# Nanobody interface on a NUMOD4 domain-containing protein

A lysine near the C-terminus stood out on the target, a NUMOD4 domain-containing protein from Oscillospiraceae. The starting nanobody met it through a salt bridge, hydrogen bonding and packing, beside a patch of nonpolar strand residues.

Target sequence: MRESWRPILGYEGLYEVSNLGRVRRVKIITPTRKKHGYMQISLVDRNGVRKSFRLHRIVATAFVPNPEGKPQVNHRDENPENNRASNLEWATAEENTNYGSRTARAAAKNGSKTPVVQIDPATLKVLAEYPGQSAAAQATGIKVSCINACLRGKQKRAGGYLWAYKYKKVVL

Starting binder: QLQLVESGGGLVQAGGSLRLSCTASGSTYFMGWFRQGPGKEREFVAYIDWDRGNTYYADSVKGRFTISRDNAKNTLYLQMNSLKSEDTAVYYCAAPSLRLIGRRVWGKGTRVTVSS

Computed backbone of the complex, before any changes:
């Protein structure tokens, strides 16, 4: 019989009870920020052996599919402290090293899926964000070719608005 | 997080010139200048497309003010010539907030006083 654990009603996230009659405390462990910004966490195994792990790898292993067996984990926003699963992807060393170039090539191939922002030129406010230029065109009635021309720098405005990709190359 | 710091404000006589600077701590697509005169609402002055260099000016400053940038120094400039008493204001550097829709990133402002 395998031991299984369930939250205790009224104590969810604090205590769990098992089908074998045991109770355990749930504790959120604070990771350590290392040099260069990566987060690490120290865990002790069943044999009392302490090991440190990169937090983004633990999160990606649990929540991010890796059907191709890629060896590394990349932060999509290039912030090594943002370890939400939605910000993580598996990558080869070459892909991870060339992340900005790979993102630019993917945007060229799949431009309708790269988030874009609509900016009011009079106020410089972002008025809306769209998951891609095709979605922006559909929502606003502005031709996608005009929005794309703005994104590529060939046109100043589309529909009276400024347009940009949401993500830009990080300046270190 | 994008941070903006202005400098170069001061007292100047009408007809004179002044150059404002704004140093940015990160990358952006557009940056601009706004100003707030005594008892007035903050108003647009100019913006620049950071990568492409295209500029746009409010009618009240067109021909007198020049917006520019230095990509190597990550710095925005506003050259103000032929200053008038109506140009007296606190000048703010601004950029669109890509983190918060409907918001802008602002600098602390720099005061320009034009005396007659």
């Amino acid at each position: 019989m395998r031991e299984s654990w369930r939250p205790i009603l009224g104590y969810e996230g604090l205590y769990e009870v098992s089908n074998l009659g045991r109770v355990r405390r749930v504790k959120i462990i604070t990771p350590t920020r290392k040099k260069h910004g990566y987060m690490q966490i120290s865990l002790v195994d069943r044999n009392g052996v302490r090991k440190s792990f990169r937090l983004h790898r633990i999160v990606a292993t649990a929540f991010v599919p890796n059907p191709e067996g890629k060896p590394q984990v990349n932060h999509r926003d290039e912030n090594p402290e943002n370890n939400r699963a939605s910000n993580l992807e598996w990558a080869t060393a070459e892909e991870n090293t060339n992340y900005g170039s790979r993102t630019a090539r993917a945007a060229a191939k799949n431009g309708s899926k790269t988030p874009v922002v609509q900016i009011d030129p009079a106020t410089l406010k972002v008025l809306a964000e769209y998951p891609g230029q095709s979605a922006a065109a559909q929502a606003t009635g502005i031709k996608v070719s005009c929005i794309n021309a703005c994104l590529r720098g060939k046109q100043k405005r589309a529909g009276g608005y400024l347009w940009a990709y949401k993500y830009k190359k990080v300046v270190l | 997080q994008l941070q903006l710091v202005e400098s170069g404000g001061g007292l100047v006589q009408a007809g004179g010139s002044l150059r404002l600077s704004c140093t940015a701590s990160g990358s952006t697509y557009f940056m601009g200048w706004f100003r707030q005169g005594p008892g007035k609402e903050r108003e647009f002055v100019a913006y620049i497309d950071w990568d492409r260099g295209n500029t746009y000016y409010a009618d009240s400053v067109k021909g007198r003010f020049t917006i520019s940038r230095d990509n190597a120094k990550n710095t925005l400039y506003l050259q103000m010539n032929s200053l008038k008493s109506e140009d007296t204001a606190v000048y703010y550097c601004a950029a669109p907030s890509l983190r918060l829709i409907g918001r802008r990133v602002w600098g602390k402002g720099t005061r320009v006083t034009v005396s007659s």

All structures and effects here were computed predictions, not measurements. Numbering runs sequentially along each chain, not by an antibody scheme. Each variant was built on and compared with the baseline, the best design at that point.

## Polar contacts at the rim

Mutating binder arginine 104 to alanine was expected to lower affinity. Arg104 had hydrogen-bonded to the backbone of target Thr123 and lain against Leu124 and Lys125. The variant could not be placed reliably, perhaps because alanine was too short for those contacts.

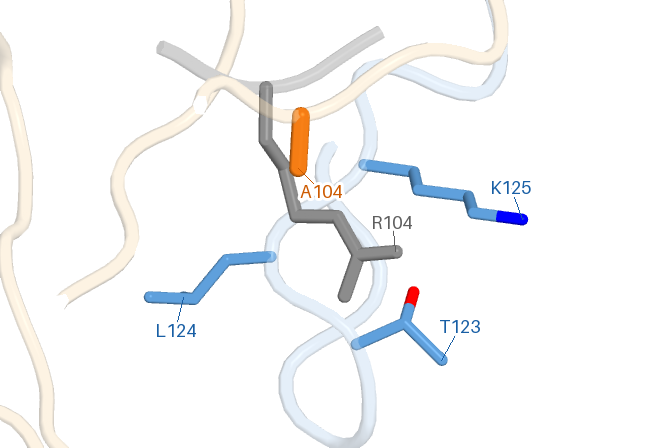
Arginine 104 (gray) to alanine (orange), with target Thr123, Leu124 and Lys125 in blue. The close-ups each come from a single predicted structure, whose polar contacts are dashed; a bond that most other predictions lack is treated as absent in the text.

With binder aspartate 51 mutated to glycine, predicted affinity decreased. Asp51 had formed the salt bridge with target Lys168. Glycine offered no charge to pair with the lysine, and no dependable complex emerged.

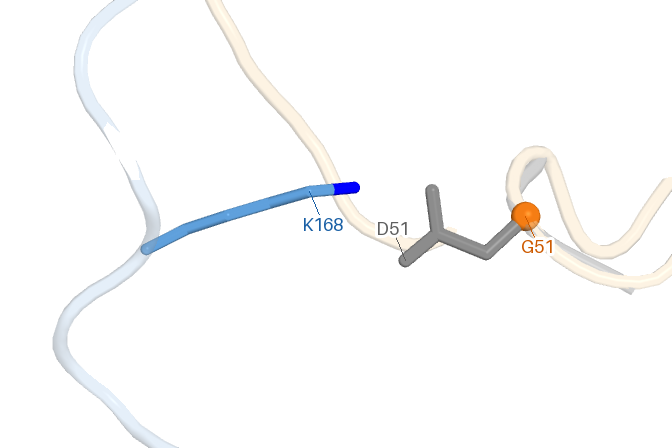
Aspartate 51 to glycine, overlaid on the baseline pose beside target Lys168.

## The nonpolar strand face

The binder was changed from phenylalanine 30 to leucine, and modelled binding was severely impaired. Phe30 had rested on target Ile119 and Leu162. With leucine the binder's placement became uncertain, suggesting that a smaller nonpolar side chain could not replace the flat ring.

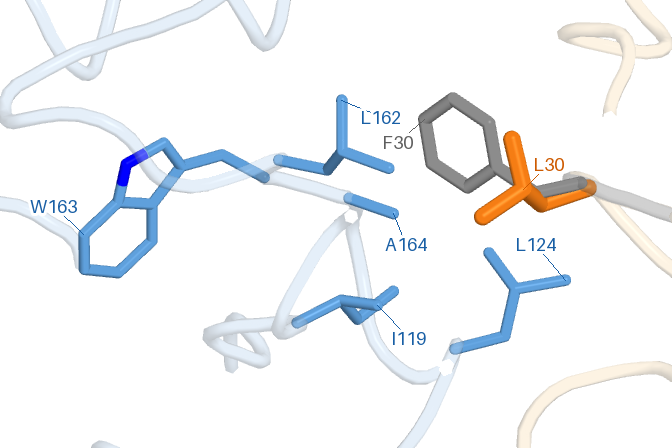
Phenylalanine 30 to leucine, overlaid on the baseline pose near target Ile119 and Leu162.

For binder phenylalanine 30 to asparagine, the model expected binding to fall sharply. No clear binding mode remained. A short polar amide was probably a poor partner for target Ile119 and Leu162.

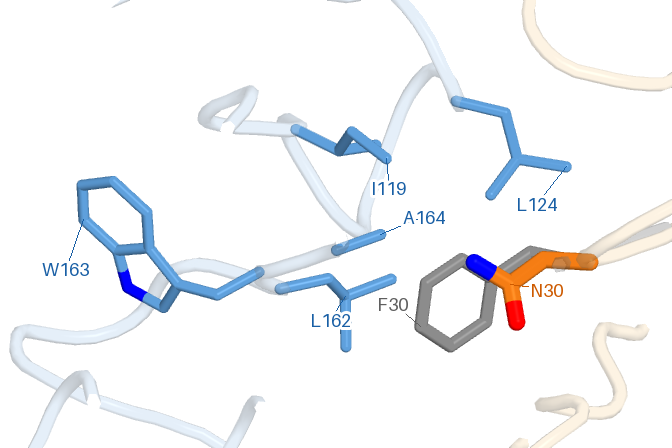
Phenylalanine 30 to asparagine, overlaid on the baseline pose near target Ile119 and Leu162.

## Around target Gly153

Mutating binder asparagine 54 to tyrosine was expected to raise affinity. Asn54 had leaned on target Lys156. Tyrosine kept that contact and added a hydrogen bond to the backbone of target Gly153, plausibly through its longer reach. This variant became the baseline.

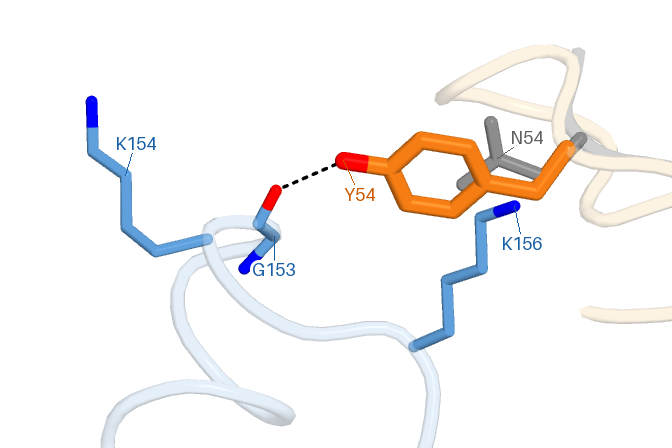
Asparagine 54 to tyrosine, with target Gly153, Lys154 and Lys156.

After binder mutations of arginine 52 to glutamate and leucine 98 to isoleucine, predicted affinity decreased greatly. Arg52 had contacted target Gly153, and Leu98 target Val117. The variant had no reliable placement, so the effects of charge reversal and altered branching could not be separated.

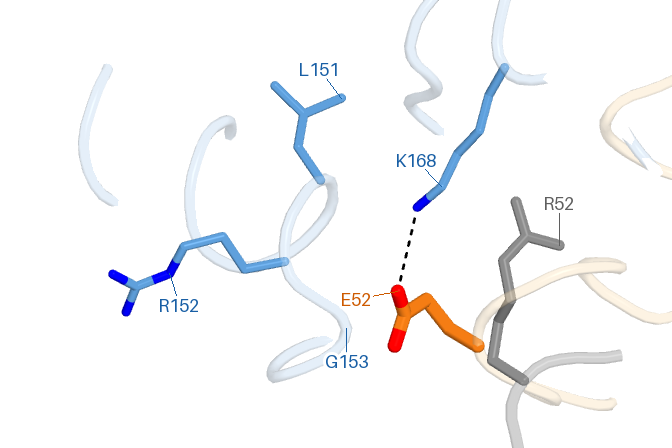
Arginine 52 to glutamate, with target Leu151, Arg152, Gly153 and Lys168.

## The strands and their flanking loops

The binder received phenylalanine 30 to tyrosine and leucine 100 to serine, and computed binding was impaired. Tyr30 stayed against target Ile119 and Leu162 and gained a hydrogen bond to the Trp163 backbone. Ser100 grazed target Val126, whereas Leu100 had made no lasting contact. Binder Tyr29, however, lost its bond to the backbone of target Tyr165, so accommodating the new hydroxyl may have disturbed its neighbour.

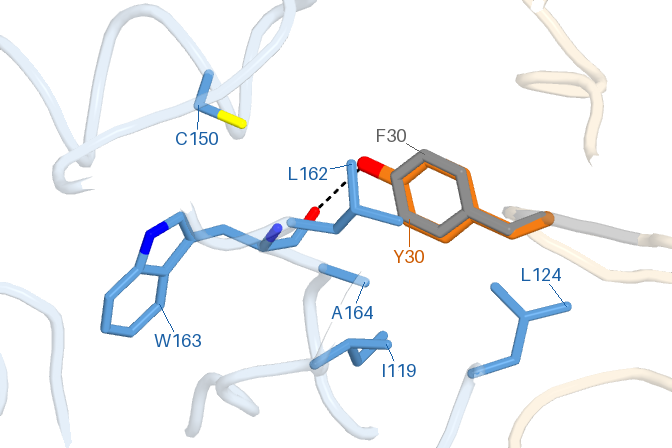
Phenylalanine 30 to tyrosine near target Ile119, Leu162 and Trp163, with the baseline overlaid on the new pose.

For binder proline 96 to tryptophan with glycine 102 to aspartate, the model expected binding to fall steeply. Pro96 had nestled against target Ile119 and Leu124, while Gly102 had paired backbone to backbone with target Val126. No trustworthy complex resulted. Tryptophan may have been too bulky, or aspartate may have distorted the pairing.

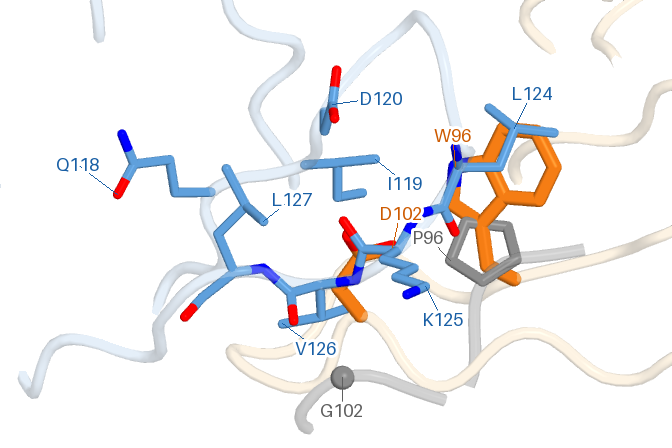
Proline 96 to tryptophan and glycine 102 to aspartate, overlaid on the baseline pose near target Ile119, Leu124 and Val126.

Mutating binder tyrosine 29 to phenylalanine and tyrosine 54 to glycine was expected to lower affinity. Phe29 still lay against target Ala164, Tyr165 and Lys168 and also met Tyr167, but the hydrogen bonds to the Tyr165 and Lys168 backbones disappeared. Gly54 gave up the contacts with target Gly153 and Lys156. Either loss could have contributed.

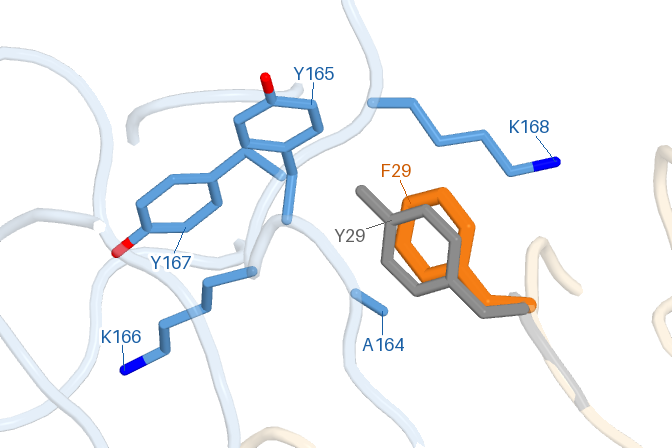
Tyrosine 29 to phenylalanine near target Ala164 through Lys168, with the baseline overlaid on the new pose.

With binder serine 27 to isoleucine and phenylalanine 30 to methionine, predicted affinity decreased sharply. Ser27 had only brushed target Lys168, whereas Phe30 had covered target Ile119 and Leu162. The binding mode became unclear. Earlier variants made loss of the ring the likelier cause, though it was not isolated here.

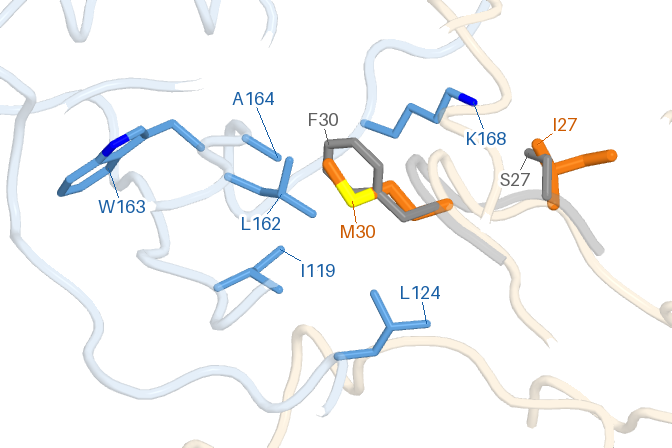
Serine 27 to isoleucine and phenylalanine 30 to methionine, overlaid on the baseline pose near target Ile119, Leu162 and Lys168.

The binder was changed from proline 96 to methionine, and a large impairment of modelled binding followed. The complex was no longer well defined. Proline's compact fit against target Ile119 and Leu124, or its restraint of the binder's loop, probably mattered.

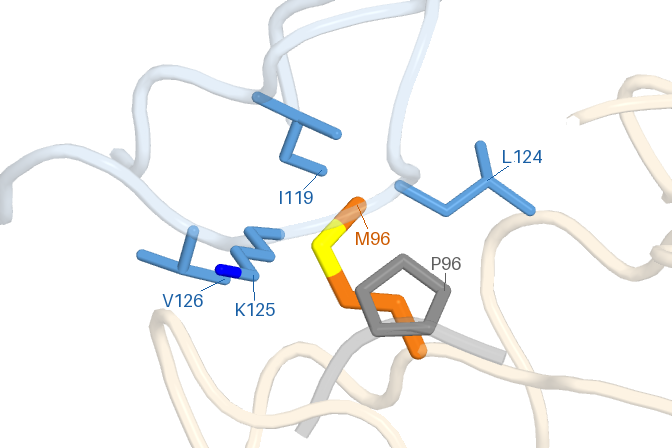
Proline 96 to methionine, overlaid on the baseline pose near target Ile119 and Leu124.

## Around target Lys125 and Val126

For binder serine 97 to phenylalanine with arginine 104 to glutamine, the model expected binding to rise. Position 97 only skimmed target Val126, before and after. Gln104 kept the bond to the target Thr123 backbone and the contact with Lys125, though not with Leu124, and binder Phe34 gained contact with target Ala122. Glutamine plausibly relieved repulsion from target Lys125 while preserving a bond that alanine could not, but neither mutation was tested alone. Both joined Tyr54 in the baseline.

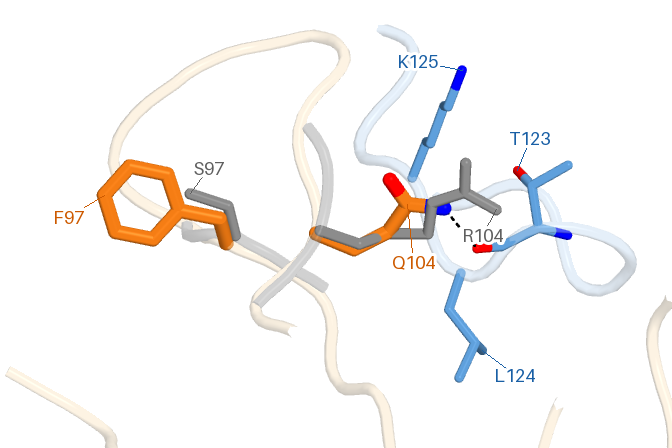
Serine 97 to phenylalanine and arginine 104 to glutamine, with target Thr123 through Lys125 and the earlier binder overlaid on the new pose.

Mutating binder leucine 98 to isoleucine was expected to lower affinity. Leu98 had lightly touched target Val117, Ile119, Val126 and Lys166, while isoleucine sat more firmly on Val117 and Lys166. These contacts did not explain the decline.

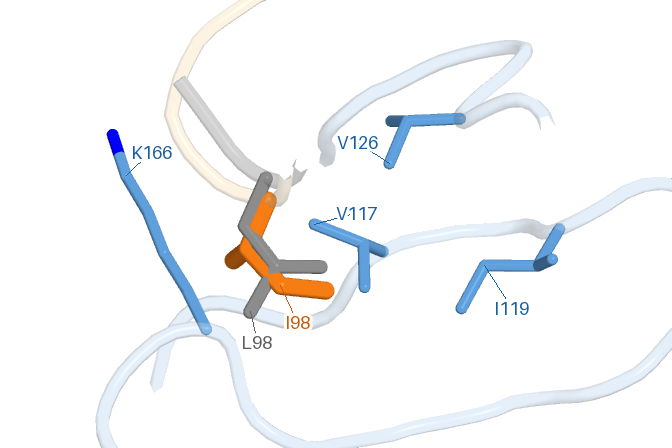
Leucine 98 to isoleucine near target Val117 and Lys166, with the baseline overlaid on the new pose.

## Target Lys168 and the adjoining strands

With binder aspartate 51 mutated to glutamine, predicted affinity decreased. The salt bridge to target Lys168 gave way to a glancing contact with Val171. Together with the glycine variant, this suggested that the negative charge mattered.

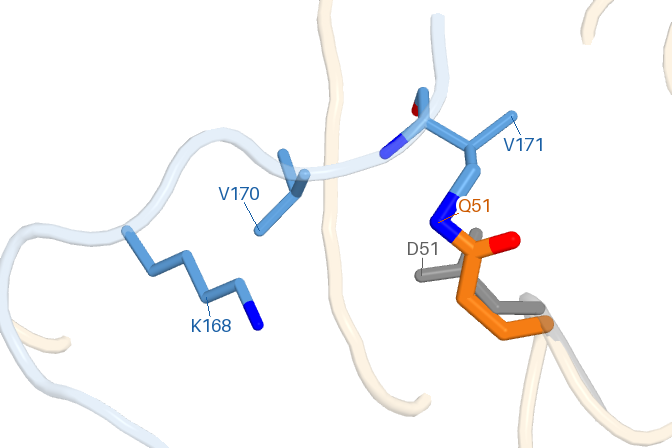
Aspartate 51 to glutamine, with target Lys168, Val170 and Val171.

The binder received serine 27 to valine and phenylalanine 30 to isoleucine, and computed binding was greatly impaired. Ser27 had scarcely reached target Lys168 and Val170. As in every variant lacking an aromatic ring over target Ile119 and Leu162, placement was unreliable, although a role for binder Val27 could not be excluded.

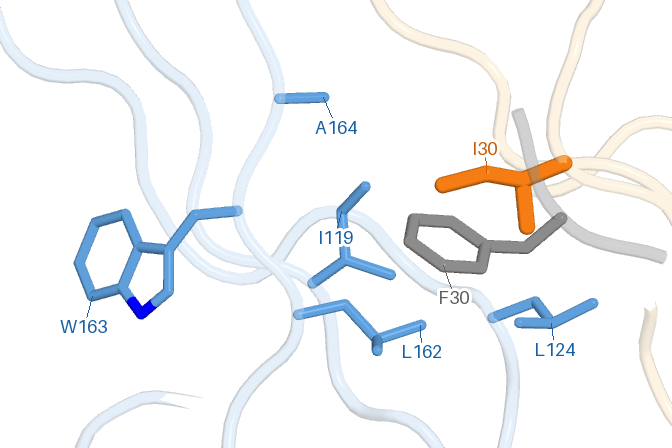
Phenylalanine 30 to isoleucine, with target Ile119, Leu124 and Leu162.

For binder phenylalanine 30 to tyrosine with arginine 103 to glutamine, the model expected binding to fall. Tyr30 again kept the ring's packing and bonded to the target Trp163 backbone, while position 103 remained at the fringe of target Leu124, Lys125 and Val126. The contacts offered no clear explanation. Burying a hydroxyl may have been costly, but Tyr30 was never tested alone.

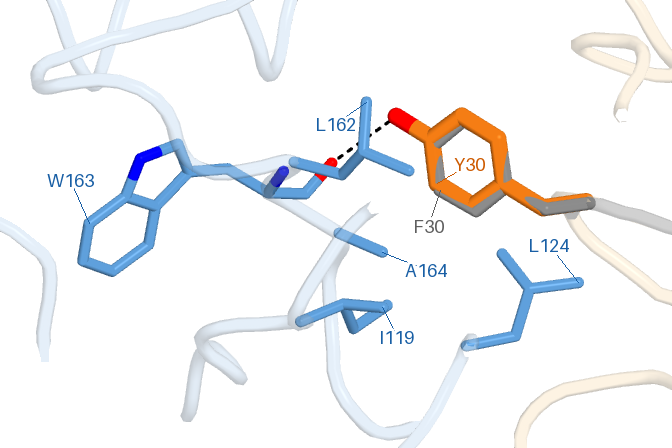
Phenylalanine 30 to tyrosine, with target Ile119, Leu162 and Trp163.

## The whole interface

The best design combined asparagine 54 to tyrosine, serine 97 to phenylalanine and arginine 104 to glutamine. It was predicted to bind far better than the start, with moderate confidence in its interface.

Final binder: QLQLVESGGGLVQAGGSLRLSCTASGSTYFMGWFRQGPGKEREFVAYIDWDRGYTYYADSVKGRFTISRDNAKNTLYLQMNSLKSEDTAVYYCAAPFLRLIGRQVWGKGTRVTVSS

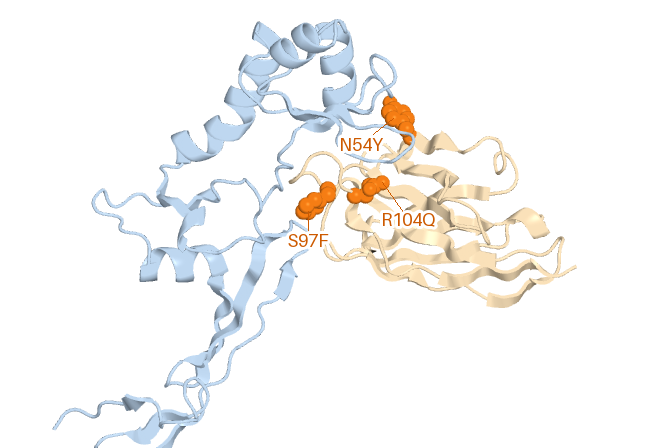
The final complex, with the target pale blue, the binder pale orange and the mutated side chains as orange spheres.

The predictions favored a nonpolar centre, with binder Phe30 on target Ile119 and Leu162 and binder Pro96 on target Ile119 and Leu124. Around it, they favored an acidic binder residue at 51 for target Lys168, and side chains able to bond to the target's backbone: Tyr54 and, on evidence from paired mutations, Tyr29 and neutral Gln104. Binder Arg52 and Gly102 also bonded to backbone but were never mutated alone, and the contacts of binder Phe34, Tyr47 and Ile101 went untested. In the binder, the predictions argued against non-aromatic residues at 30, large replacements for Pro96, loss of charge at 51, isoleucine at 98 and trimming 104 to alanine.